# Substitutions in a minibinder against the chi subunit of DNA polymerase III

The starting design was a 72-residue minibinder whose three helices sat against a largely basic, helical face of the chi subunit of DNA polymerase III. All structures and binding outcomes here were computed, and experiments might show otherwise.

Target sequence: MNMNAQFFVLKQQDESLAKPDDHLALAAQIAADQYRLGQRVFICVDNENTAFAIDETLWAFDPDSFVPHNLQGEGPKGGAPVEIGTTPPVGNRKVLINLANNLPDFIRRFNQVFDFVPVEAVAKQAARERFKKLRQLGANITTQDINN

Starting design: SEQEEQEELEPEAVRFLRLFGSLEELEQYMEAGEQTFAKLQELKAKGEQTDENKFMYTVYLMGQEILAEAAQ

The two are predicted to dock like this:
Amino acid sequence: MNMNAQFFVLKQQDESLAKPDDHLALAAQIAADQYRLGQRVFICVDNENTAFAIDETLWAFDPDSFVPHNLQGEGPKGGAPVEIGTTPPVGNRKVLINLANNLPDFIRRFNQVFDFVPVEAVAKQAARERFKKLRQLGANITTQDINN
Amino acid sequence: SEQEEQEELEPEAVRFLRLFGSLEELEQYMEAGEQTFAKLQELKAKGEQTDENKFMYTVYLMGQEILAEAAQ
């Protein structure tokens, strides 16, 4: 298989209590795990607010852990091991963590994709659309339930 | 055969159906999709299915089975 995709399915008893950023800590942990496995990671976001939110989360989520990261367009030539942005990354990165509503046009650059199914209904429907597009691209798709 | 093609799609359809958080959500999705499913049945009868249409048709069939079993 050329591409693997894993959807983390967030669970909440009452969907009206769901928060848009419920999965940022999980995304930061996945980025840290992939970095420790020697992977270079791209975190794809839609906008600056989400970029700043995941950037802050990476700084703060585990005080005993350091994950080198930068916002796209900043940092050293070739970027830090974890890069956050909206456009195609410079250099080879094989791991995508998707925090955007739609899959990036450059998704075929990656062989491992992590995506999320939020509890909120509109975002969840968008995740179902992303699932269908990843299937159309030939990805091997798995799911994991995340109970909080 | 058509039966064999549907059975090959079932593992992916199961994974898609796991994205639903409850039977109530699945029921709402199926109800909202009644016209879509009717179109998929029409395309199947005409022999005009695409890979995606076959996948979604399989999703709707399995969703109906899940809801029917839950009602018993």

In binder helix 1, F16 lay against target R128, F131 and K132, and L19 against target V117, R128 and F131. Binder F20 and Y29 also touched target R128, while binder F55 and M56 rested on target R135 and K132, respectively. Salt bridges linked binder E12, D51 and E52 to target R135, and binder E25 to target K124. Binder R15 reached a neighbouring target strand at I141. All substitutions were made in the binder.

## 1. Positions 12, 25 and 55

The mutant with E to W at position 12, E to S at position 25 and F to Y at position 55 was predicted to bind far worse than the starting design. It could not be placed reliably on the target. Losing the salt bridges to target R135 and K124 was a plausible cause, but could not be separated from adding a hydroxyl to the ring beside R135.

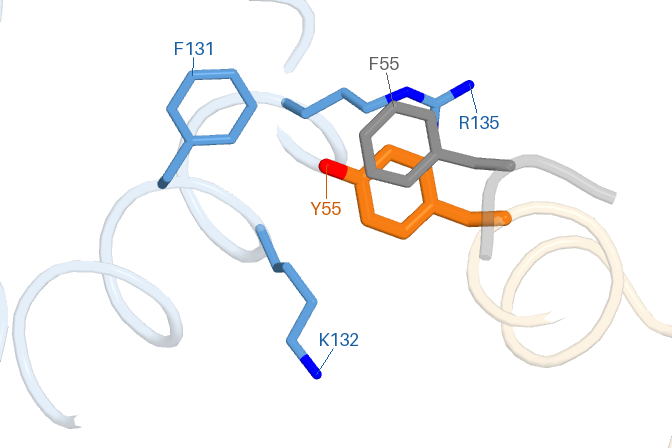
F to Y at position 55 near target F131, K132 and R135, with the old side chain gray, the new one orange and target residues blue. In every panel, a dashed line is a polar contact in that particular model; the text follows the consensus of the predictions, so the two can differ.

## 2. Position 52

Introduced into the starting design, E to Q at position 52 was a large setback for predicted binding. The glutamate, in helix 3, had paired with target R135 and touched Q136. Glutamine keeps the shape without the charge, suggesting that this design depended on the salt bridge, although the modelled complex was too uncertain to confirm it.

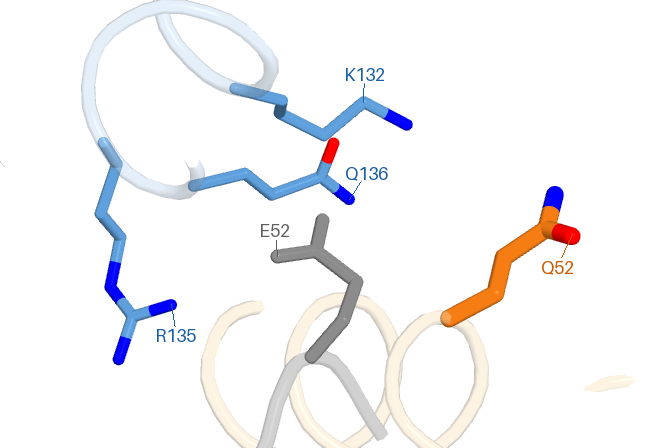
E to Q at position 52, with target K132, R135 and Q136.

## 3. Position 15

There was reason to expect that R to E at position 15 made binding stronger. The glutamate kept the contact with target F131, gave up the backbone hydrogen bond to I141, and instead touched T142 and hydrogen-bonded to both the backbone and side chain of T143. Binder R18 also gained packing and a backbone hydrogen bond at target T143. The shorter, acidic side chain probably helped helix 1 engage this strand. This mutant became the best design so far.

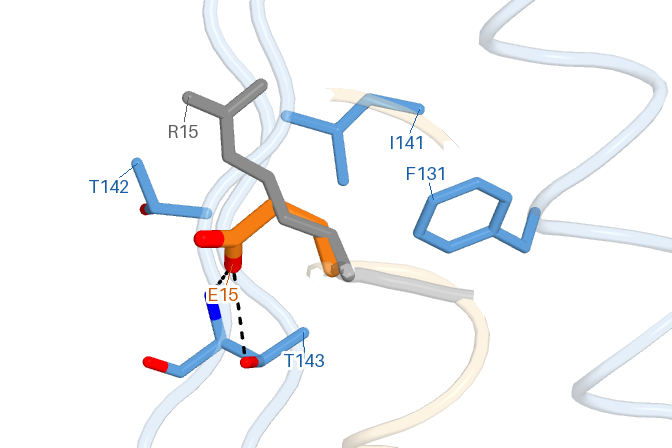
R to E at position 15, with target F131, I141, T142 and T143.

## 4. Position 16

According to the prediction, F to Y at position 16 made the binder far worse at holding the target. The ring still lay against target R128, F131 and K132, but binder R18 lost its hydrogen bond to the target T143 backbone, and binder D51 its salt bridge to target R135. Accommodating a hydroxyl in the centre of the interface may have disturbed its edges.

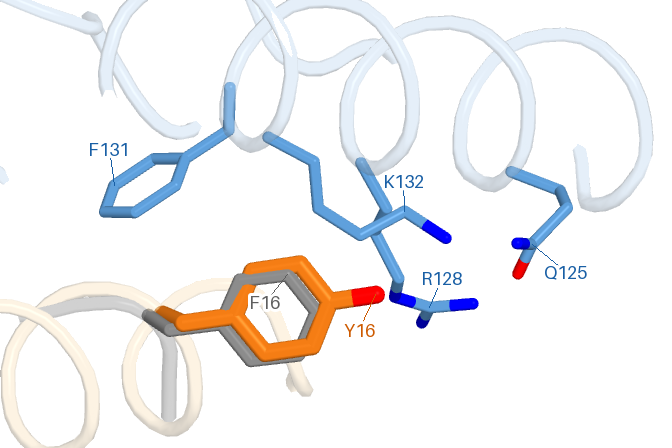
F to Y at position 16, with target Q125, R128, F131 and K132.

## 5. Position 29

The mutant with Y to W at position 29 was predicted to bind far worse. The tyrosine, in helix 2, had rested on target R128, whereas tryptophan found no lasting contact. The binder shifted, losing F16 packing against target K132, E25 packing against target K124 and an R18 hydrogen bond to target T143. The larger ring probably did not fit the original arrangement.

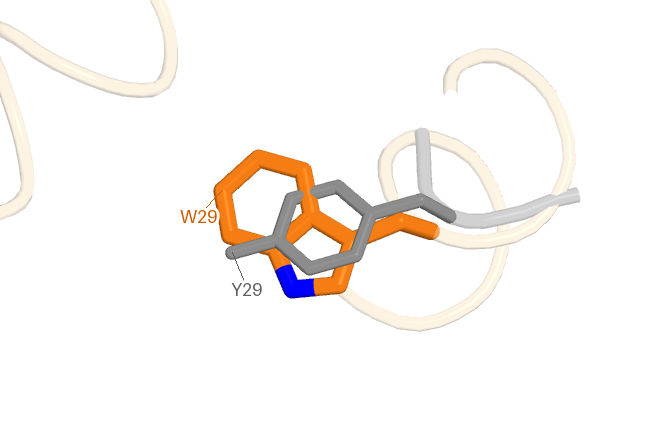
Close-up of Y to W at position 29.

## 6. Positions 18, 35 and 70

Introduced together, R to P at position 18, Q to G at position 35 and A to E at position 70 were a major setback for modelled binding. No dependable complex emerged. Of the three original residues, only R18 had steadily engaged the target, at T143. Proline cannot donate those hydrogen bonds, and both proline and glycine tend to destabilize helices, so several causes were possible.

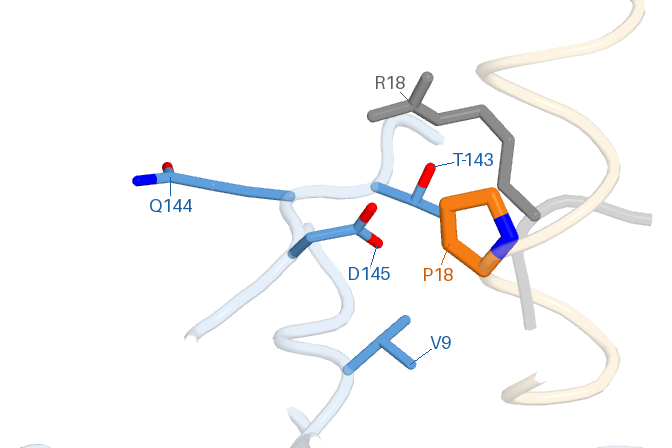
R to P at position 18, with target V9, T143, Q144 and D145.

## 7. Positions 12, 25 and 52

There was reason to expect that E to T at position 12, E to R at position 25 and E to R at position 52 made binding much weaker. The binder's placement became uncertain. The three glutamates had formed salt bridges with target K124 or R135, and the incoming arginines may have added repulsion to the loss of that attraction.

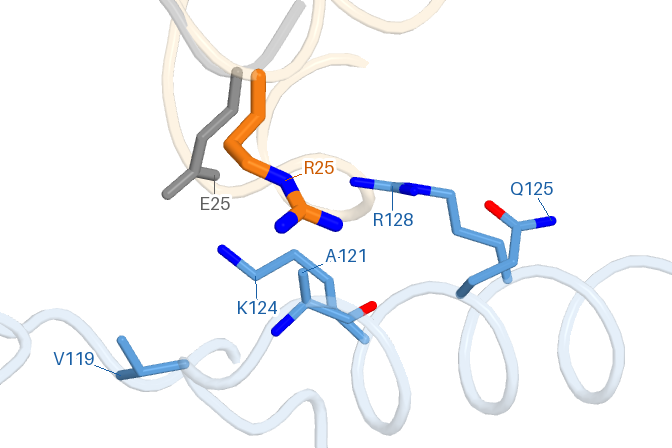
E to R at position 25, with target residues including K124, Q125 and R128.

## 8. Position 36

According to the prediction, T to E at position 36 left the binder about as good at holding the target. Neither side chain made a persistent target contact from this site in helix 2. Binder R18 lost its hydrogen bond to the target T143 backbone, suggesting that this bond alone was dispensable. The substitution was not carried forward.

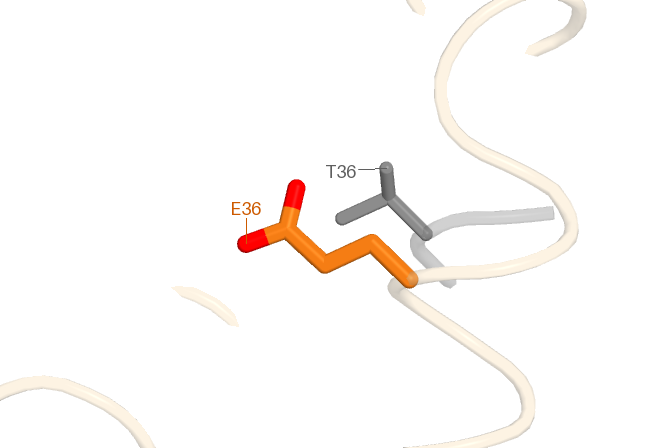
Close-up of T to E at position 36.

## 9. Positions 16, 20 and 52

The mutant with F to M at position 16, F to Q at position 20 and E to Q at position 52 was predicted to bind far worse. It had no well-defined position on the target. Two rings that had covered target R128, one in helix 1 and one in the following loop, were removed along with a charge partner of target R135. Their separate effects were unresolved.

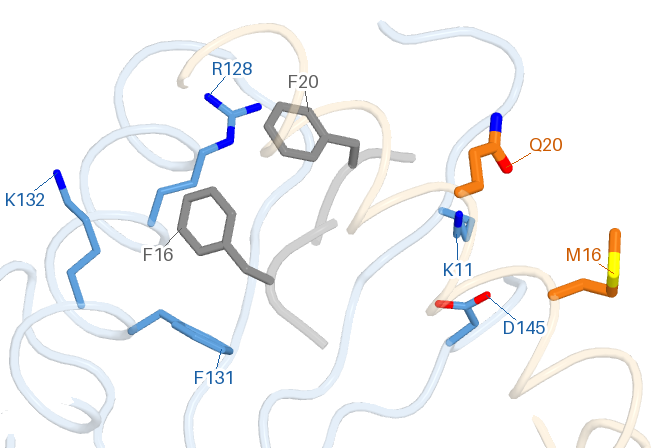
F to M at position 16 and F to Q at position 20, with target residues including R128, F131 and K132.

## 10. Position 19

Introduced into the best design so far, L to M at position 19 was a large setback for predicted binding. Leucine had nestled among target V117, R128, F131 and T143, and the mutant gave no trustworthy complex. Because methionine is also hydrophobic, the site appeared to favor leucine's compact, branched shape.

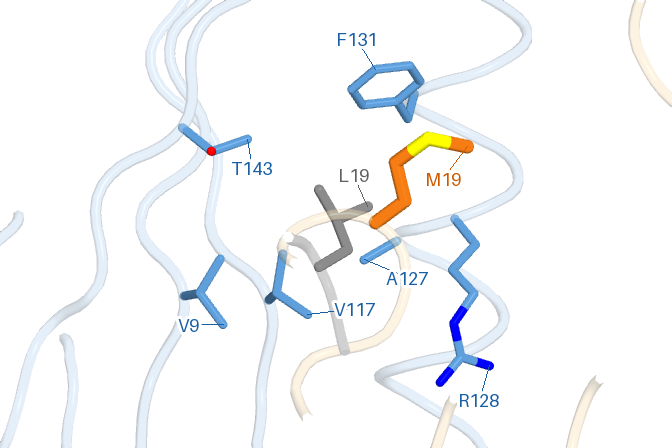
L to M at position 19, with target residues including V117, R128, F131 and T143.

## 11. Position 25

There was reason to expect that E to K at position 25 made binding much weaker. The glutamate, in helix 2, had lain against target K124 and formed a salt bridge with it. The new contacts could not be determined, but lysine probably turned that attraction into repulsion.

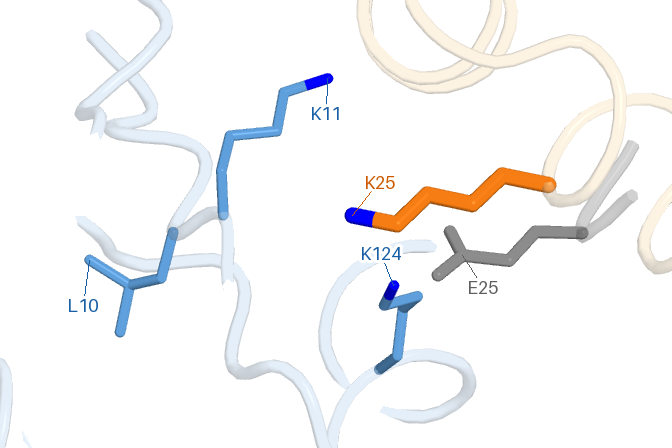
E to K at position 25, with target L10, K11 and K124.

## 12. Positions 12, 52 and 55

According to the prediction, E to P at position 12, E to I at position 52 and F to G at position 55 made the binder far worse at holding the target. No reliable arrangement was found. All three original residues had engaged target R135, through charge or packing. Their loss could explain the result, as could helix disruption by proline and glycine.

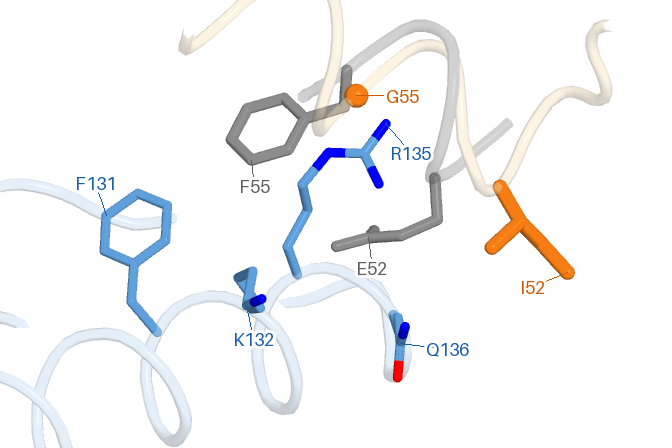
E to I at position 52 and F to G at position 55, with target F131, K132, R135 and Q136.

## 13. Positions 18, 29 and 55

The mutant with R to V at position 18, Y to R at position 29 and F to W at position 55 was predicted to bind far worse. Its orientation on the target was unclear. Valine lacked the groups that had hydrogen-bonded to target T143, arginine brought positive charge toward target R128, and tryptophan added bulk beside target R135. Any of these could have contributed.

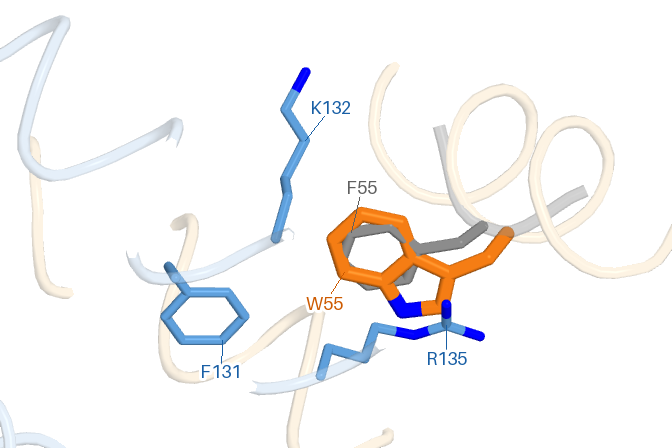
F to W at position 55, with target F131, K132 and R135.

## 14. Position 18

Introduced alone, R to A at position 18 was a severe setback for computed binding. The binder no longer had a convincing placement. Since alanine suits helices well, the likely cause was loss of the arginine's combined packing and hydrogen bonding at target T143.

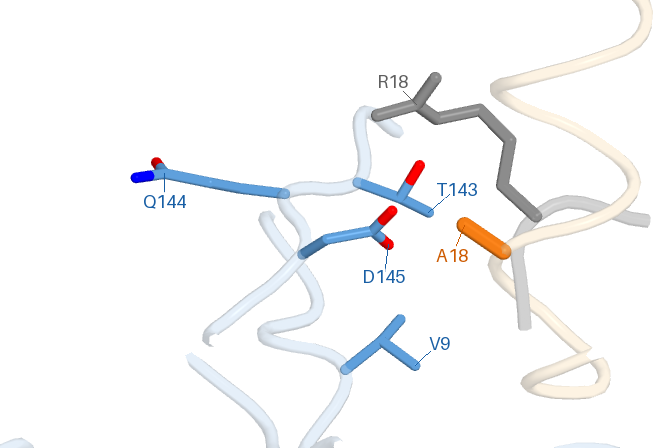
R to A at position 18, with target V9, T143, Q144 and D145.

## 15. Positions 15, 20 and 60

There was reason to expect that E to R at position 15, F to L at position 20 and Y to F at position 60 made binding much weaker. Binder R15 returned to the target I141 backbone, and binder R18 lost its hold on target T143. Binder L20 still touched target R128 and made a backbone hydrogen bond to K124, while position 60 had no steady target contact before or after. Release of T143 was a plausible cause, though not an isolated one.

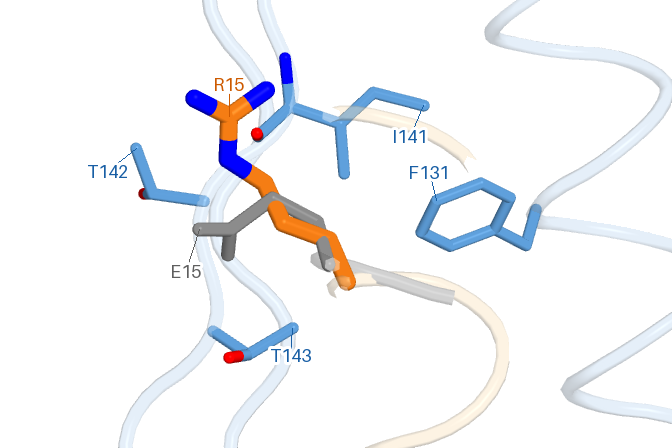
E to R at position 15, with target F131, I141, T142 and T143.

## 16. Positions 15, 16 and 55

According to the prediction, E to R at position 15, F to Y at position 16 and F to Y at position 55 made the binder far worse at holding the target. The complex was too uncertain to interpret. The mutant lacked the glutamate that had bonded to target T143 and repeated the unfavorable substitution of mutant 4, so the effect of a tyrosine beside target R135 remained unknown.

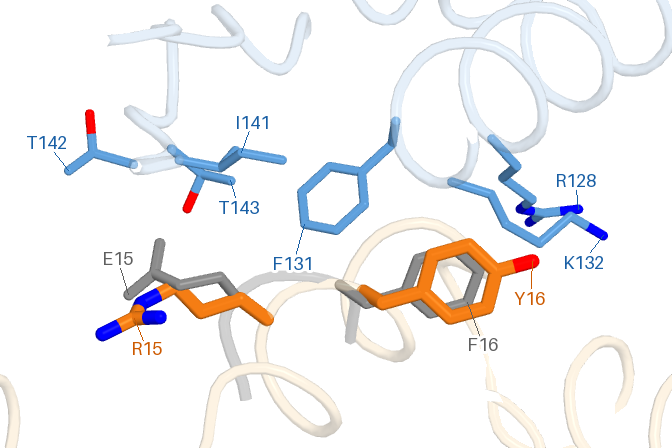
E to R at position 15 and F to Y at position 16, with target residues including R128, F131 and T143.

## 17. Position 12

The mutant with E to Q at position 12 was predicted to bind about as well as the best design so far. Glutamine still lay against target R135 from helix 1, and a hydrogen bond replaced the salt bridge. A neutral polar contact apparently sufficed here. Mutant 3 remained the best design so far.

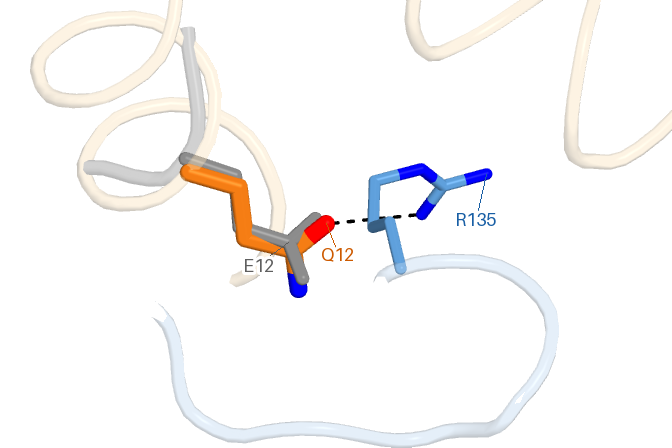
E to Q at position 12, with target R135.

## 18. Positions 8, 52 and 64

Introduced together, E to R at position 8, E to Q at position 52 and Q to E at position 64 improved predicted binding. In place of a salt bridge, binder Q52 hydrogen-bonded to target R135 and the K132 backbone, and touched Q136. Position 8, previously without a lasting contact, now put a like charge near target R135, while position 64 remained unengaged. Binder R18 lost its bond to the target T143 backbone.

The glutamine's contacts may have helped, but the same substitution had fared very poorly in mutants 2 and 9, so its effect appeared to depend on the surrounding sequence. All three substitutions were carried forward.

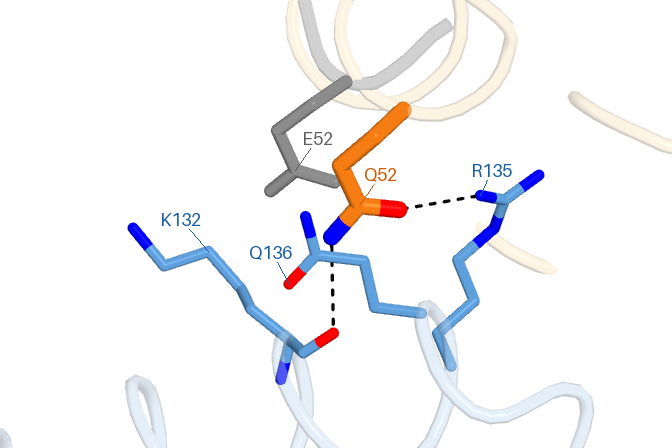
E to Q at position 52, with target K132, R135 and Q136.

## 19. Position 11

There was reason to expect that P to A at position 11 made binding stronger than in mutant 18. Neither residue consistently touched the target, yet binder E15 gained packing against target T142, and binder R18 recovered its bond to the target T143 backbone. Replacing proline may have made helix 1 more regular and positioned these side chains better. The substitution was kept.

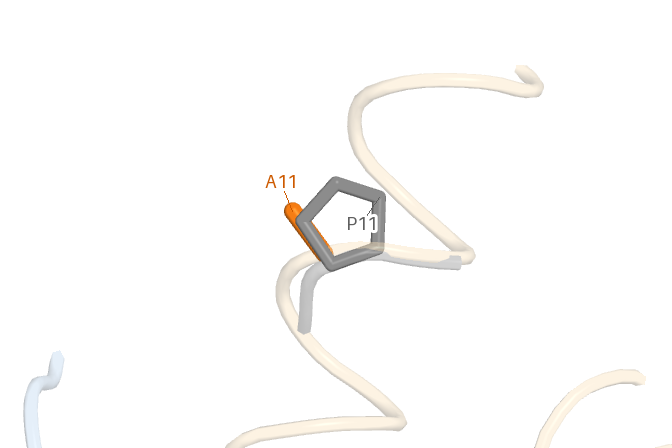
Close-up of P to A at position 11.

## The final design and what the target favors

Mutant 19 was the best design overall and was predicted to bind far better than the start. It carried E to R at position 8, P to A at position 11, R to E at position 15, E to Q at position 52 and Q to E at position 64.

Final design: SEQEEQERLEAEAVEFLRLFGSLEELEQYMEAGEQTFAKLQELKAKGEQTDQNKFMYTVYLMGEEILAEAAQ

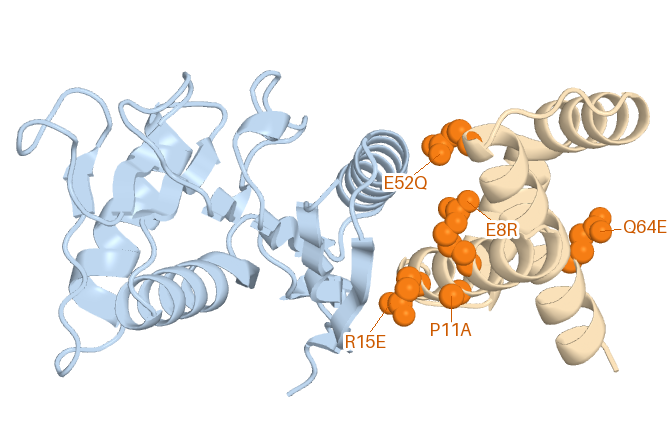
The final complex, with the target pale blue, the binder pale orange and side chains that differ from the start as orange spheres.

The predictions favored a closely fitted hydrophobic centre over target F131 and the long side chains of R128 and K132. In the binder, this meant phenylalanine at 16, leucine at 19 and tyrosine at 29, where even conservative replacements were costly. Binder F20, F55 and M56 completed the packing but were never varied alone. Beside this centre, the predictions favored glutamate at 15 and arginine at 18 for hydrogen bonding to target T143, supported by a helix-forming alanine at 11.

Around the basic rim, the predictions favored acidic or polar partners. In the final model, binder E25 paired with target K124 and R128, and binder E12 and D51 with target R135. Glutamine was tolerated at 12, but served at 52 only alongside the substitutions at 8, 15 and 64. The predictions argued against positive charge at 25, extra bulk at 16 or 29, shortening the side chain at 18, and proline within helix 1.